Researcher: The target is a DUF72 domain-containing protein from Bacteria: MQRRELEYLSRQMNSAEINGSFYSLQRPERYRAWVEQTPDGFVFAVKGGRYITHMKQLRDVEVPLANFFASGVLALGEKLGPILWQLPPRLVFDAERLRAFFDLLPRTTQAAAELAKKHDDKLKGEPHTDSGPERPLRYALEVRHPSFRSPEFFDLLRGNGIASVVADSAGTWITLEEVTADFVYVRLHGDEELYASGYSEQALQRWAEKIRKWQDGKRDAYVYFDNDIKVKAPGDAIRLAEILS

The starting nanobody is: QVQLVESGGGVVQPGRSLRLSCAASGSKYILILMGWYRQAPGKQRELVASIDVQDGSTNYADSVKGRFTISRDNSKNTMYLQMNSLKPEDTAVYYCYAIYLLPIPDVGVVFPLYWGQGTQVTVSS

Predicted complex (target, then binder):
């Protein structure tokens, strides 16, 4: 029992969110290097490309998704964690748009490898279309427009097994706190100041209570601090993981 | 592959001393912090002591201040916890932990956390 709690805590600390993939397609060699550089059991969340979420606004994105997966995401193998889709602040809730996007999302590594074969010539270098052993894929959606505060939105996420991201943006954008999947995805950008503020002990205790409740003894939690401007994120992550054990 | 090996636990009478050690091995990453947690039956795990590898600064739980001393031998990559004036309340499994620094090109810096298997300390008459 206690050993499993300690192993769980180590997995929460042994994780990173890849954000460079938001700005440009990466190369398979880079994903492989990340696997080699990290300890066994390390987990990478991968942020989906801004071309899909911000430029295309989720419309007509089958080939862009194929390019994303072919760029090397599947090379992470056992270390591949959830894929994060962050929507721009101006994109309003549109159920039909989201449903069409969710229908395109592969739900296994094998389906993702098949989709990756549909890539176009925007990829540089050799594409990666090998699924490896079949594993389920997890997706989390971060929204920033107030229209997403809607029971219909949450029902759509639940019906698709996609996690609603809980994001603390120091009041800059909406905060949604609904459990919609068999895991929880949390992004902590700063308690009082976006990207700059650390978290007080009291704030970390409050977040730990919420996360423990959302986990309900059965859900994985992926928690990422992005308040690193003042070198606060590592200490906050360590302290939160300790509280959650 | 990081390994943390604790030793020094056992059964002692109240008022006696024990010295725990934790040897860290197998890492290509930079060690930045080591310390000890303990967990008594039915209680939450609590921090006992920690030591910063770079500057040697220490931190102690209020319940052990003045009785426990954490120290480190850089030449052996081994950390020690000297536990004096032991009380029945100190009975617990003691876990060594270590935090490393791992820069990942184009991703960022992460701080992998590793735990030892634990060593039992029992203080009873």
């Amino acid at each position: 029992m206690q050993r499993r709690e300690l192993e769980y805590l180590s997995r929460q600390m042994n994780s990173a969110e890849i954000n460079g993939s938001f700005y440009s397609l990466q190369r398979p060699e880079r994903y492989r290097a990340w696997v080699e550089q990290t300890p066994d059991g390390f987990v990478f969340a991968v942020k989906g490309g801004r071309y899909i979420t911000h430029m295309k606004q989720l419309r007509d994105v089958e080939v862009p998704l194929a390019n994303f997966f072919a760029s090397g995401v599947l090379a992470l193998g056992e270390k591949l964690g959830p894929i994060l889709w962050q929507l721009p602040p101006r994109l309003v809730f549109d159920a039909e748009r989201l449903r069409a996007f969710f229908d395109l999302l592969p739900r296994t590594t094998q389906a993702a490898a098949e989709l990756a074969k549909k890539h176009d010539d925007k990829l540089k270098g050799e594409p990666h279309t090998d699924s490896g052993p079949e594993r389920p894929l997890r997706y989390a959606l971060e929204v920033r427009h107030p229209s997403f505060r809607s029971p219909e939105f949450f029902d759509l996420l639940r019906g698709n097994g996609i996690a609603s991201v809980v994001a603390d943006s120091a009041g800059t954008w909406i905060t949604l706190e609904e459990v919609t999947a068999d895991f929880v995805y949390v992004r902590l950008h700063g308690d009082e100041e976006l990207y700059a503020s650390g978290y007080s002990e009291q704030a970390l205790q409050r977040w730990a209570e919420k996360i423990r409740k959302w986990q309900d003894g059965k859900r994985d939690a992926y928690v990422y601090f992005d308040n690193d401007i003042k070198v606060k994120a590592p200490g906050d992550a360590i302290r939160l993981a300790e509280i959650l054990s | 592959q990081v390994q943390l090996v604790e030793s020094g636990g056992g059964v002692v009478q109240p008022g006696r001393s024990l010295r725990l050690s934790c040897a860290a091995s197998g890492s290509k990453y930079i060690l930045i912090l080591m310390g000890w947690y303990r967990q008594a039956p039915g209680k939450q795990r609590e921090l006992v002591a920690s030591i910063d590898v770079q500057d040697g600064s220490t931190n102690y739980a209020d319940s052990v201040k003045g009785r426990f001393t954490i120290s480190r031998d850089n030449s052996k990559n081994t950390m020690y916890l000297q536990m004096n004036s032991l009380k029945p309340e100190d009975t617990a499994v003691y876990y060594c932990y270590a935090i490393y620094l791992l820069p990942i090109p184009d991703v960022g810096v992460v701080f992998p956390l590793y735990w030892g298997q634990g060593t039992q300390v029992t203080v009873s008459s």

Modeller: All structures and binding effects here are computed, not measured.

Researcher: Numbering each chain sequentially, binder CDR3 residue Phe111 touches target Pro234, while Leu113 touches target Leu9 and Met13 and hydrogen-bonds through its backbone to Asn14. Are Phe111→Asn and Leu113→His predicted to leave the target bound more firmly?

Modeller: No, far less firmly, with no reliable pose predicted. Making both side chains more polar probably sacrifices hydrophobic packing.

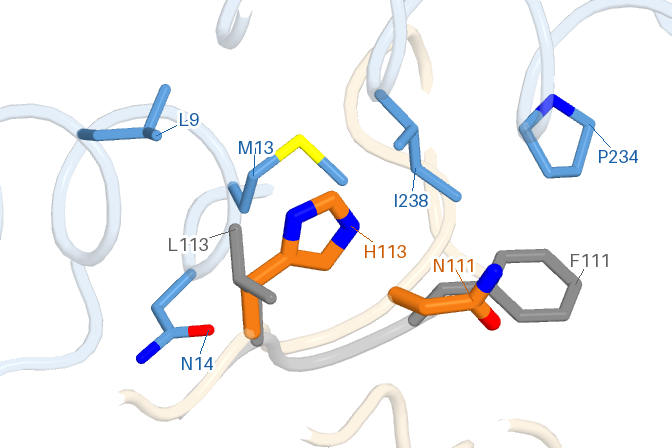
Phe111→Asn and Leu113→His are overlaid on the earlier pose, old side chains gray and new orange, with target Met13, Asn14 and Pro234 in blue. Dashes in these pictures mark polar contacts in a single prediction; some don't hold up in repeat predictions, and the text doesn't count them.

Researcher: Binder Asp52 in CDR2 has no stable contact, and Pro112 in CDR3 grazes target Asn14. What's the binding outcome of Asp52→Arg with Pro112→Leu?

Modeller: A predicted improvement, making this the baseline. Leu112 rests against target Asn14, Pro39 and Phe42, while Arg52 finds no steady partner. The added packing probably outweighs contacts lost by binder Tyr29, Tyr95 and Tyr114.

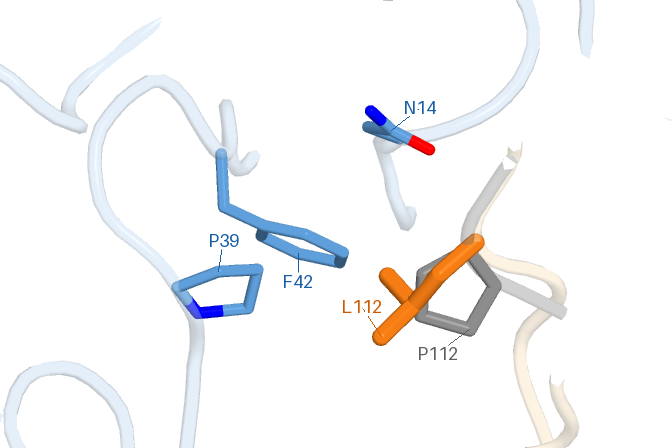
Pro112→Leu is shown with target Asn14, Pro39 and Phe42.

Researcher: Neither Gly108 nor Val109 in CDR3 steadily touches the target. Do Gly108→Ser and Val109→Pro improve binding?

Modeller: No, predicted binding is much worse, and the binder's placement becomes uncertain. Both mutations restrict the backbone, which might distort the loop.

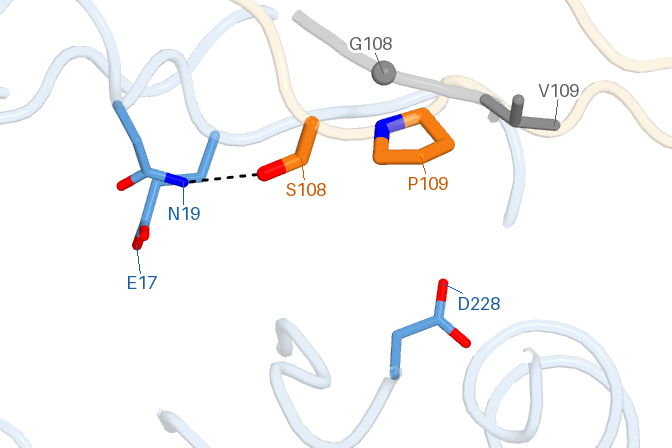
Gly108→Ser and Val109→Pro are shown with target Glu17, Asn19 and Asp228.

Researcher: Binder Ile32 in CDR1 lacks stable contacts, Phe111 meets target Pro234, and Leu113 meets target Met13 and Asn14. What consequence do Ile32→Gln, Phe111→Val and Leu113→Asp have?

Modeller: Predicted binding becomes stronger, and this design becomes the baseline. In a shifted pose, Val111 touches target Met13, Pro234 and Ile238 and pairs backbones with Asn14. Asp113 keeps leucine's contacts and adds a hydrogen bond to target Asn14. Gln32 stays unengaged, binder Tyr37 leaves target Glu242, and Leu112 leaves target Asn14. The smaller valine may let the loop settle closer, though no mutation is isolated.

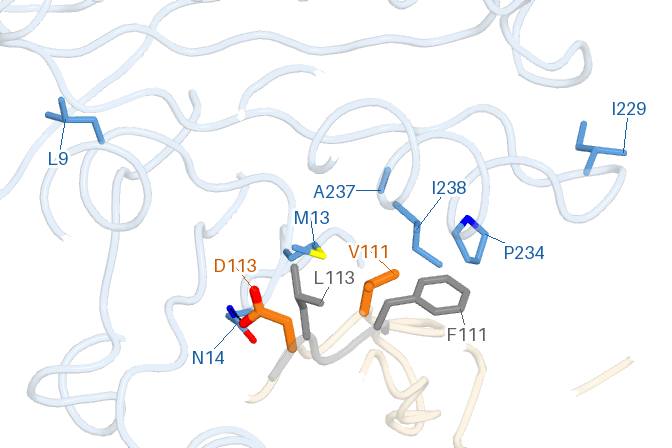
Phe111→Val and Leu113→Asp are shown with target Met13, Asn14, Pro234 and Ile238.

Researcher: Tyr29 in CDR1 brushes target Gln37 and Pro39. In CDR3, Tyr97 grazes target Met13 and Val110 rests on target Phe42. Is binding lost with Tyr29→Ile, Tyr97→Leu and Val110→Leu?

Modeller: Yes, predicted binding declines sharply, leaving no dependable pose. Leucine may be too long beside target Phe42, or the lost tyrosines may support the binder's loops.

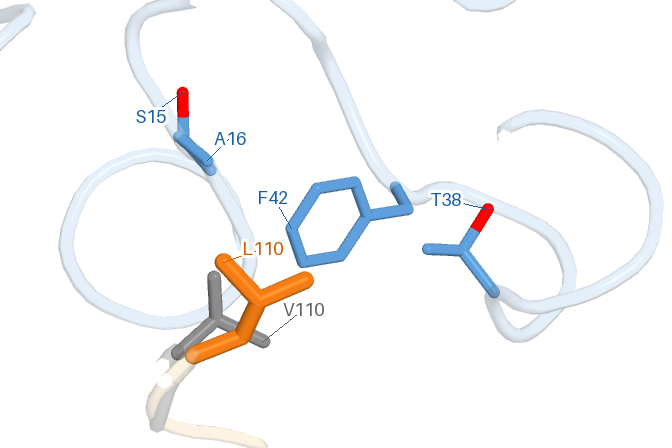
Val110→Leu is shown with target Ser15, Ala16, Thr38 and Phe42.

Researcher: Binder Tyr29 has only those light contacts, while the backbone of CDR3 Pro105 hydrogen-bonds to target Trp34. I'm curious whether Tyr29→Phe with Pro105→Gly holds the target more firmly than the baseline does.

Modeller: No, much less firmly in the prediction, which yields no convincing arrangement. Glycine may loosen a turn that proline holds in shape.

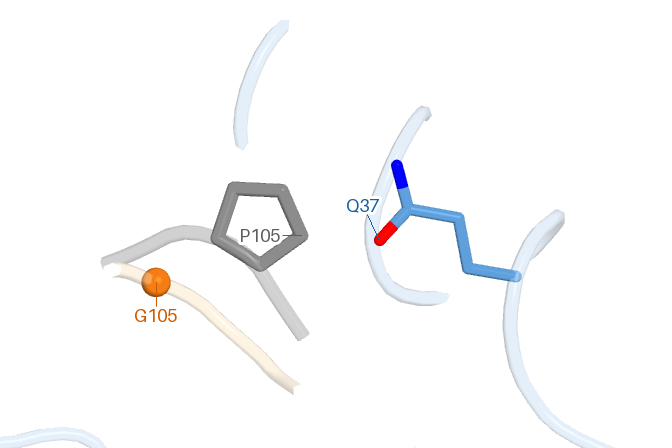
Pro105→Gly is overlaid on the earlier pose beside target Gln37.

Researcher: Binder Tyr97 skims target Met13, and CDR3 Val107 lies against target Trp34. What's the outcome of Tyr97→Trp with Val107→Thr?

Modeller: A large reduction in predicted binding. Trp97 reaches target Glu242 and Thr107 hydrogen-bonds to target Trp34, but the pose moves, and binder Ile104 and Pro105 lose their hold on Trp34. The new contacts apparently cannot compensate.

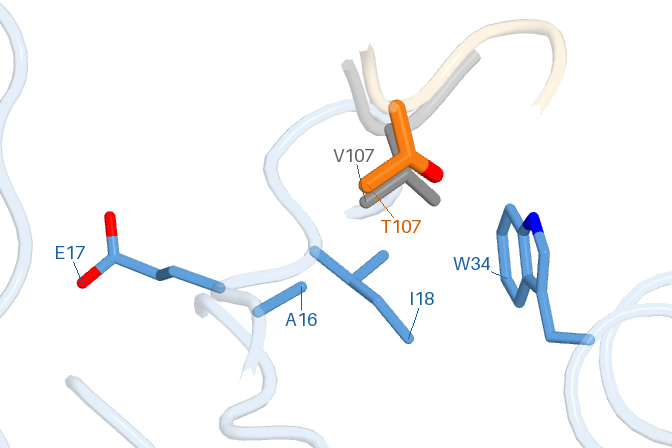
Val107→Thr is shown with target Ile18 and Trp34.

Researcher: CDR3 Ile99 touches Ile238 on a target helix, and binder Pro105 bonds to target Trp34. Do Ile99→Thr and Pro105→Val improve binding?

Modeller: No, they make modelled binding far worse. Val105 keeps the backbone bond, but Thr99 hardly reaches Ile238. The pose shifts: binder Val110 and Leu112 gain packing, while Val111 and Asp113 leave target Met13 and Val111 loses its bond to target Asn14. Threonine may be too small and polar here, though losing proline could also matter.

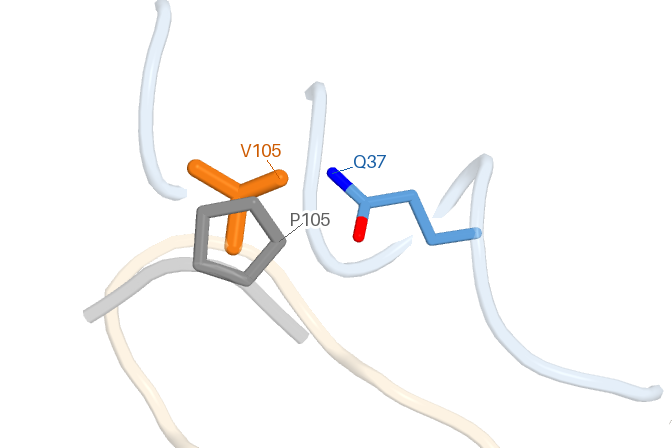
Pro105→Val is shown with target Gln37.

Researcher: Binder Ile99 sits against target Ile238, and Val110 against target Phe42. What consequence do Ile99→Leu and Val110→Ala have?

Modeller: Binding is predicted to strengthen, giving a new baseline. Leu99 spans target Ile238, Ala241 and Glu242, while Ala110 retains Phe42. As the pose adjusts, binder Gln32 reaches target Ile238 and framework Tyr37 engages target Glu242 and Ser245, though Val111 leaves target Pro234. Leucine's shape may suit the helix better, and alanine may make room for the shift.

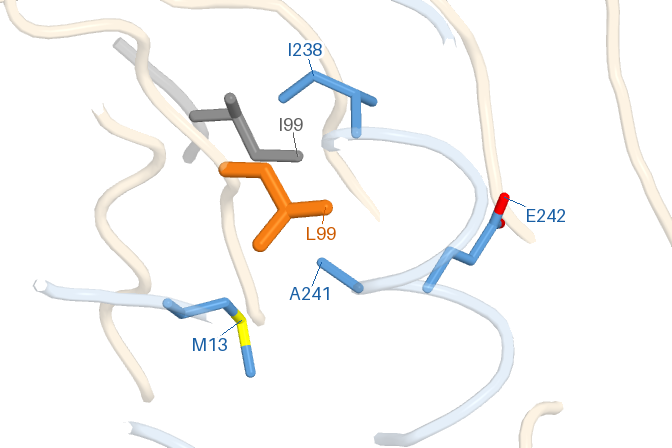
Ile99→Leu is shown with target Ile238, Ala241 and Glu242.

Researcher: Binder Val107 now touches target Ile18 and Trp34, while Gly108 has no steady partner. Is binding lost with Val107→Thr and Gly108→Ser?

Modeller: No, predicted binding is about the same, and the baseline stays. Thr107 keeps valine's contacts, and Ser108 hydrogen-bonds to target Glu17 and touches Tyr224. Binder Asp106 gains backbone bonds, but Ile104, Pro105 and Val111 lose some packing, perhaps cancelling the gains. This tolerance points to Pro109 and Trp97 in the earlier setbacks, although the baseline differed then.

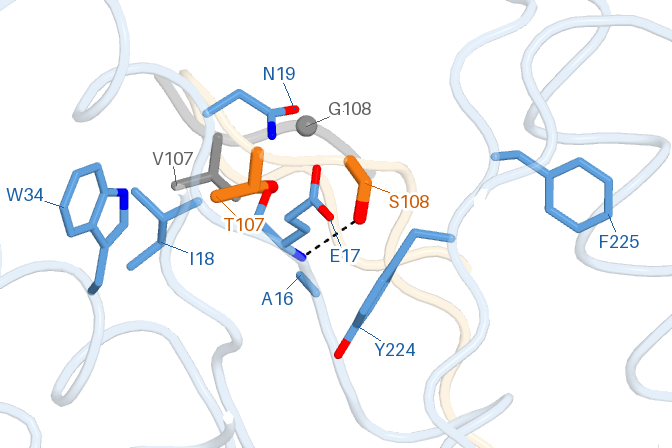
Val107→Thr and Gly108→Ser are shown with target Glu17, Ile18, Trp34 and Tyr224.

Researcher: CDR1 Leu33 brushes target Ile238 and Glu242, CDR2 Asn59 brushes target Arg239 and Glu242, and binder Leu112 covers target Pro39 and Phe42. What's the outcome of Leu33→Tyr, Asn59→Asp and Leu112→Phe?

Modeller: A steep reduction in computed binding. Tyr33 and Asp59 make no stable contacts, Phe112 trades target Phe42 for Asn14, and framework Tyr37 and Arg45 release the target's C-terminal end. The ring may fit less well than leucine, but any of these mutations could contribute.

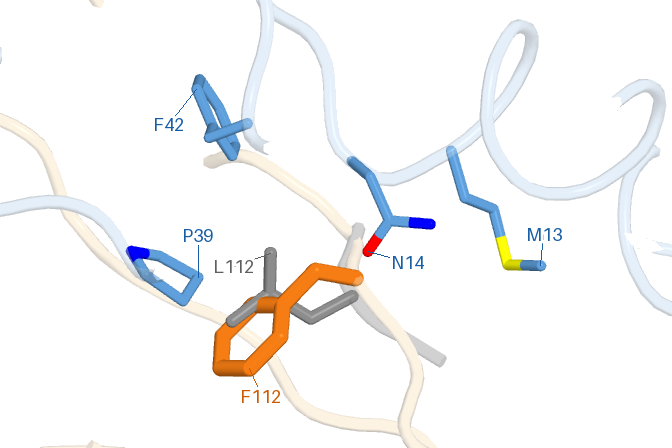
Leu112→Phe is shown with target Asn14, Pro39 and Phe42.

Researcher: In CDR3, Ile104 nestles among target Trp34, Thr38, Phe42 and Phe44, Asp106 forms a salt bridge with target Arg30, and Tyr114 skims target Pro39. Do Ile104→Leu, Asp106→Pro and Tyr114→Phe improve binding?

Modeller: No, binding is expected to be much worse, with no trustworthy pose. Proline cannot form the salt bridge, and leucine's different branching may fit the aromatic pocket poorly.

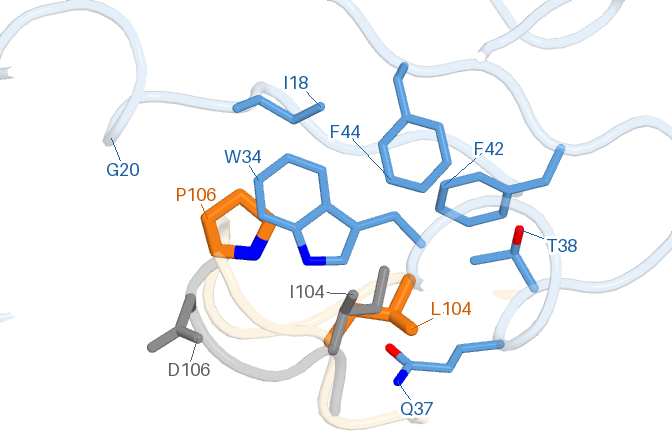
Ile104→Leu and Asp106→Pro are overlaid on the earlier pose with target Trp34, Thr38, Phe42 and Phe44.

Researcher: CDR3 Pro103 and Gly108 both lack steady contacts. What consequence do Pro103→Glu and Gly108→Ser have?

Modeller: Essentially none for predicted binding, so the baseline stands. Glu103 stays unengaged, Ser108 just reaches target Ala16, and binder Val109 picks up target Pro234. Both mutated side chains seem peripheral.

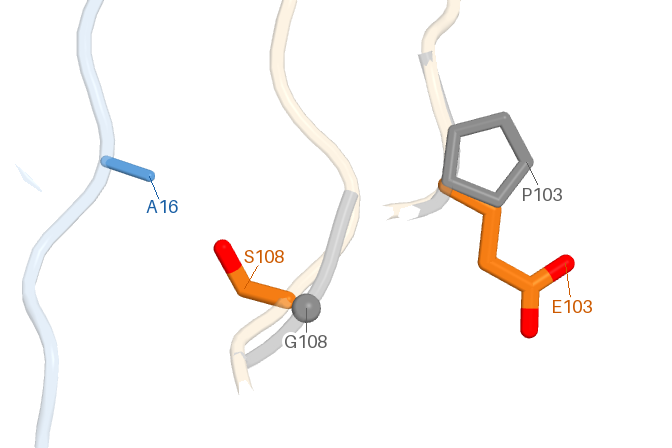
Pro103→Glu and Gly108→Ser are shown with target Ala16.

Researcher: In CDR3, Tyr97 now grazes target Glu242, Leu101 leans on target Ile238, and Ala110 on target Phe42. Is binding lost with Tyr97→Trp, Leu101→Gln and Ala110→Leu?

Modeller: Yes, predicted binding falls greatly, and the binder cannot be placed reliably. Glutamine makes a hydrophobic contact residue polar, while Trp97 and Leu110 may crowd their sites. Their effects cannot be separated.

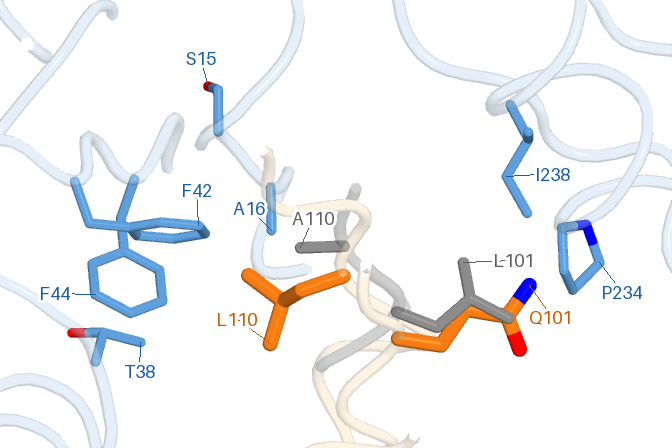
Leu101→Gln and Ala110→Leu are shown with target Phe42, Pro234 and Ile238.

Researcher: Binder Gln32 touches target Ile238, Ala110 touches target Phe42, and Leu112 touches target Pro39 and Phe42. Do Gln32→Arg, Ala110→Ile and Leu112→Glu leave the target bound more firmly?

Modeller: No, far less firmly as modelled, without a credible pose. Placing charges against nonpolar surfaces is probably costly, and isoleucine may overfill position 110.

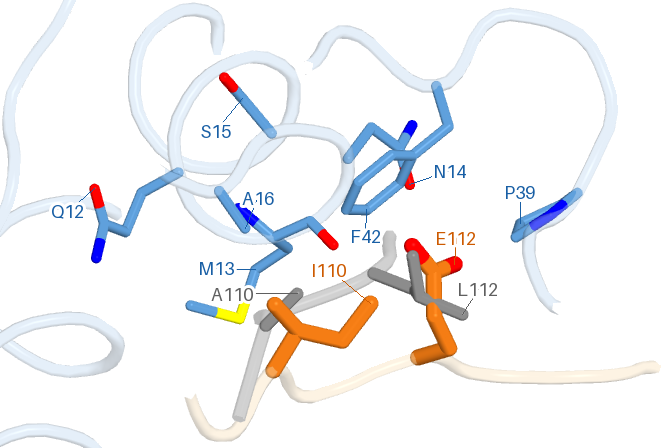
Ala110→Ile and Leu112→Glu are shown with target Asn14, Pro39 and Phe42.

Researcher: Which design is best overall?

Modeller: The one carrying Ile32→Gln, Asp52→Arg, Ile99→Leu, Val110→Ala, Phe111→Val, Pro112→Leu and Leu113→Asp. It has a confidently modelled interface and is predicted to bind far better than the start: QVQLVESGGGVVQPGRSLRLSCAASGSKYILQLMGWYRQAPGKQRELVASIRVQDGSTNYADSVKGRFTISRDNSKNTMYLQMNSLKPEDTAVYYCYALYLLPIPDVGVAVLDYWGQGTQVTVSS

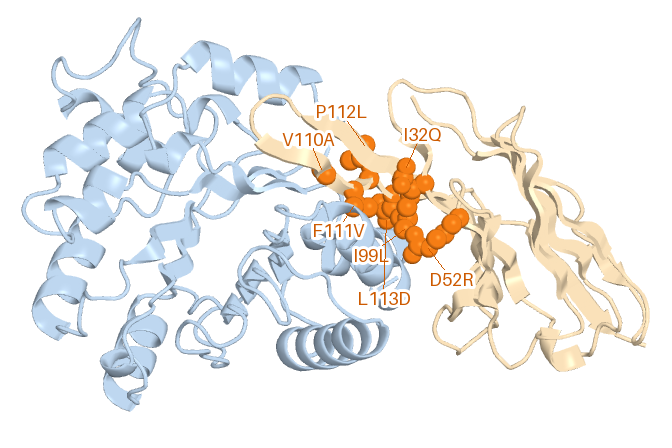
The final complex shows the target in pale blue and the binder in pale orange, with mutated side chains as orange spheres.

Researcher: What does this target want from a binder?

Modeller: The predictions favor a largely aliphatic CDR3 covering two patches. Binder Ile104, Val107, Ala110 and Leu112 cover the surface around target Trp34 and Phe42, while binder Leu99, Leu101 and Val111 meet the helix around target Ile238. Polar links accompany that packing: binder Val111 and Asp113 bond to target Asn14, binder Asp106 pairs with target Arg30, and framework Tyr37 and Arg45 hold the target's C-terminal end.

Because mutations come in groups, individual preferences remain inferences. The predictions favor leucine at binder positions 99 and 112, a small residue at 110, valine at 111, aspartate at 113, and keeping Tyr97, Ile104, Pro105 and Asp106. They tolerate Glu103, Thr107 and Ser108. They disfavor polar replacements at 99, 101, 111 and 112, extra bulk at 97, 110 and 112, and new prolines at 106 or 109.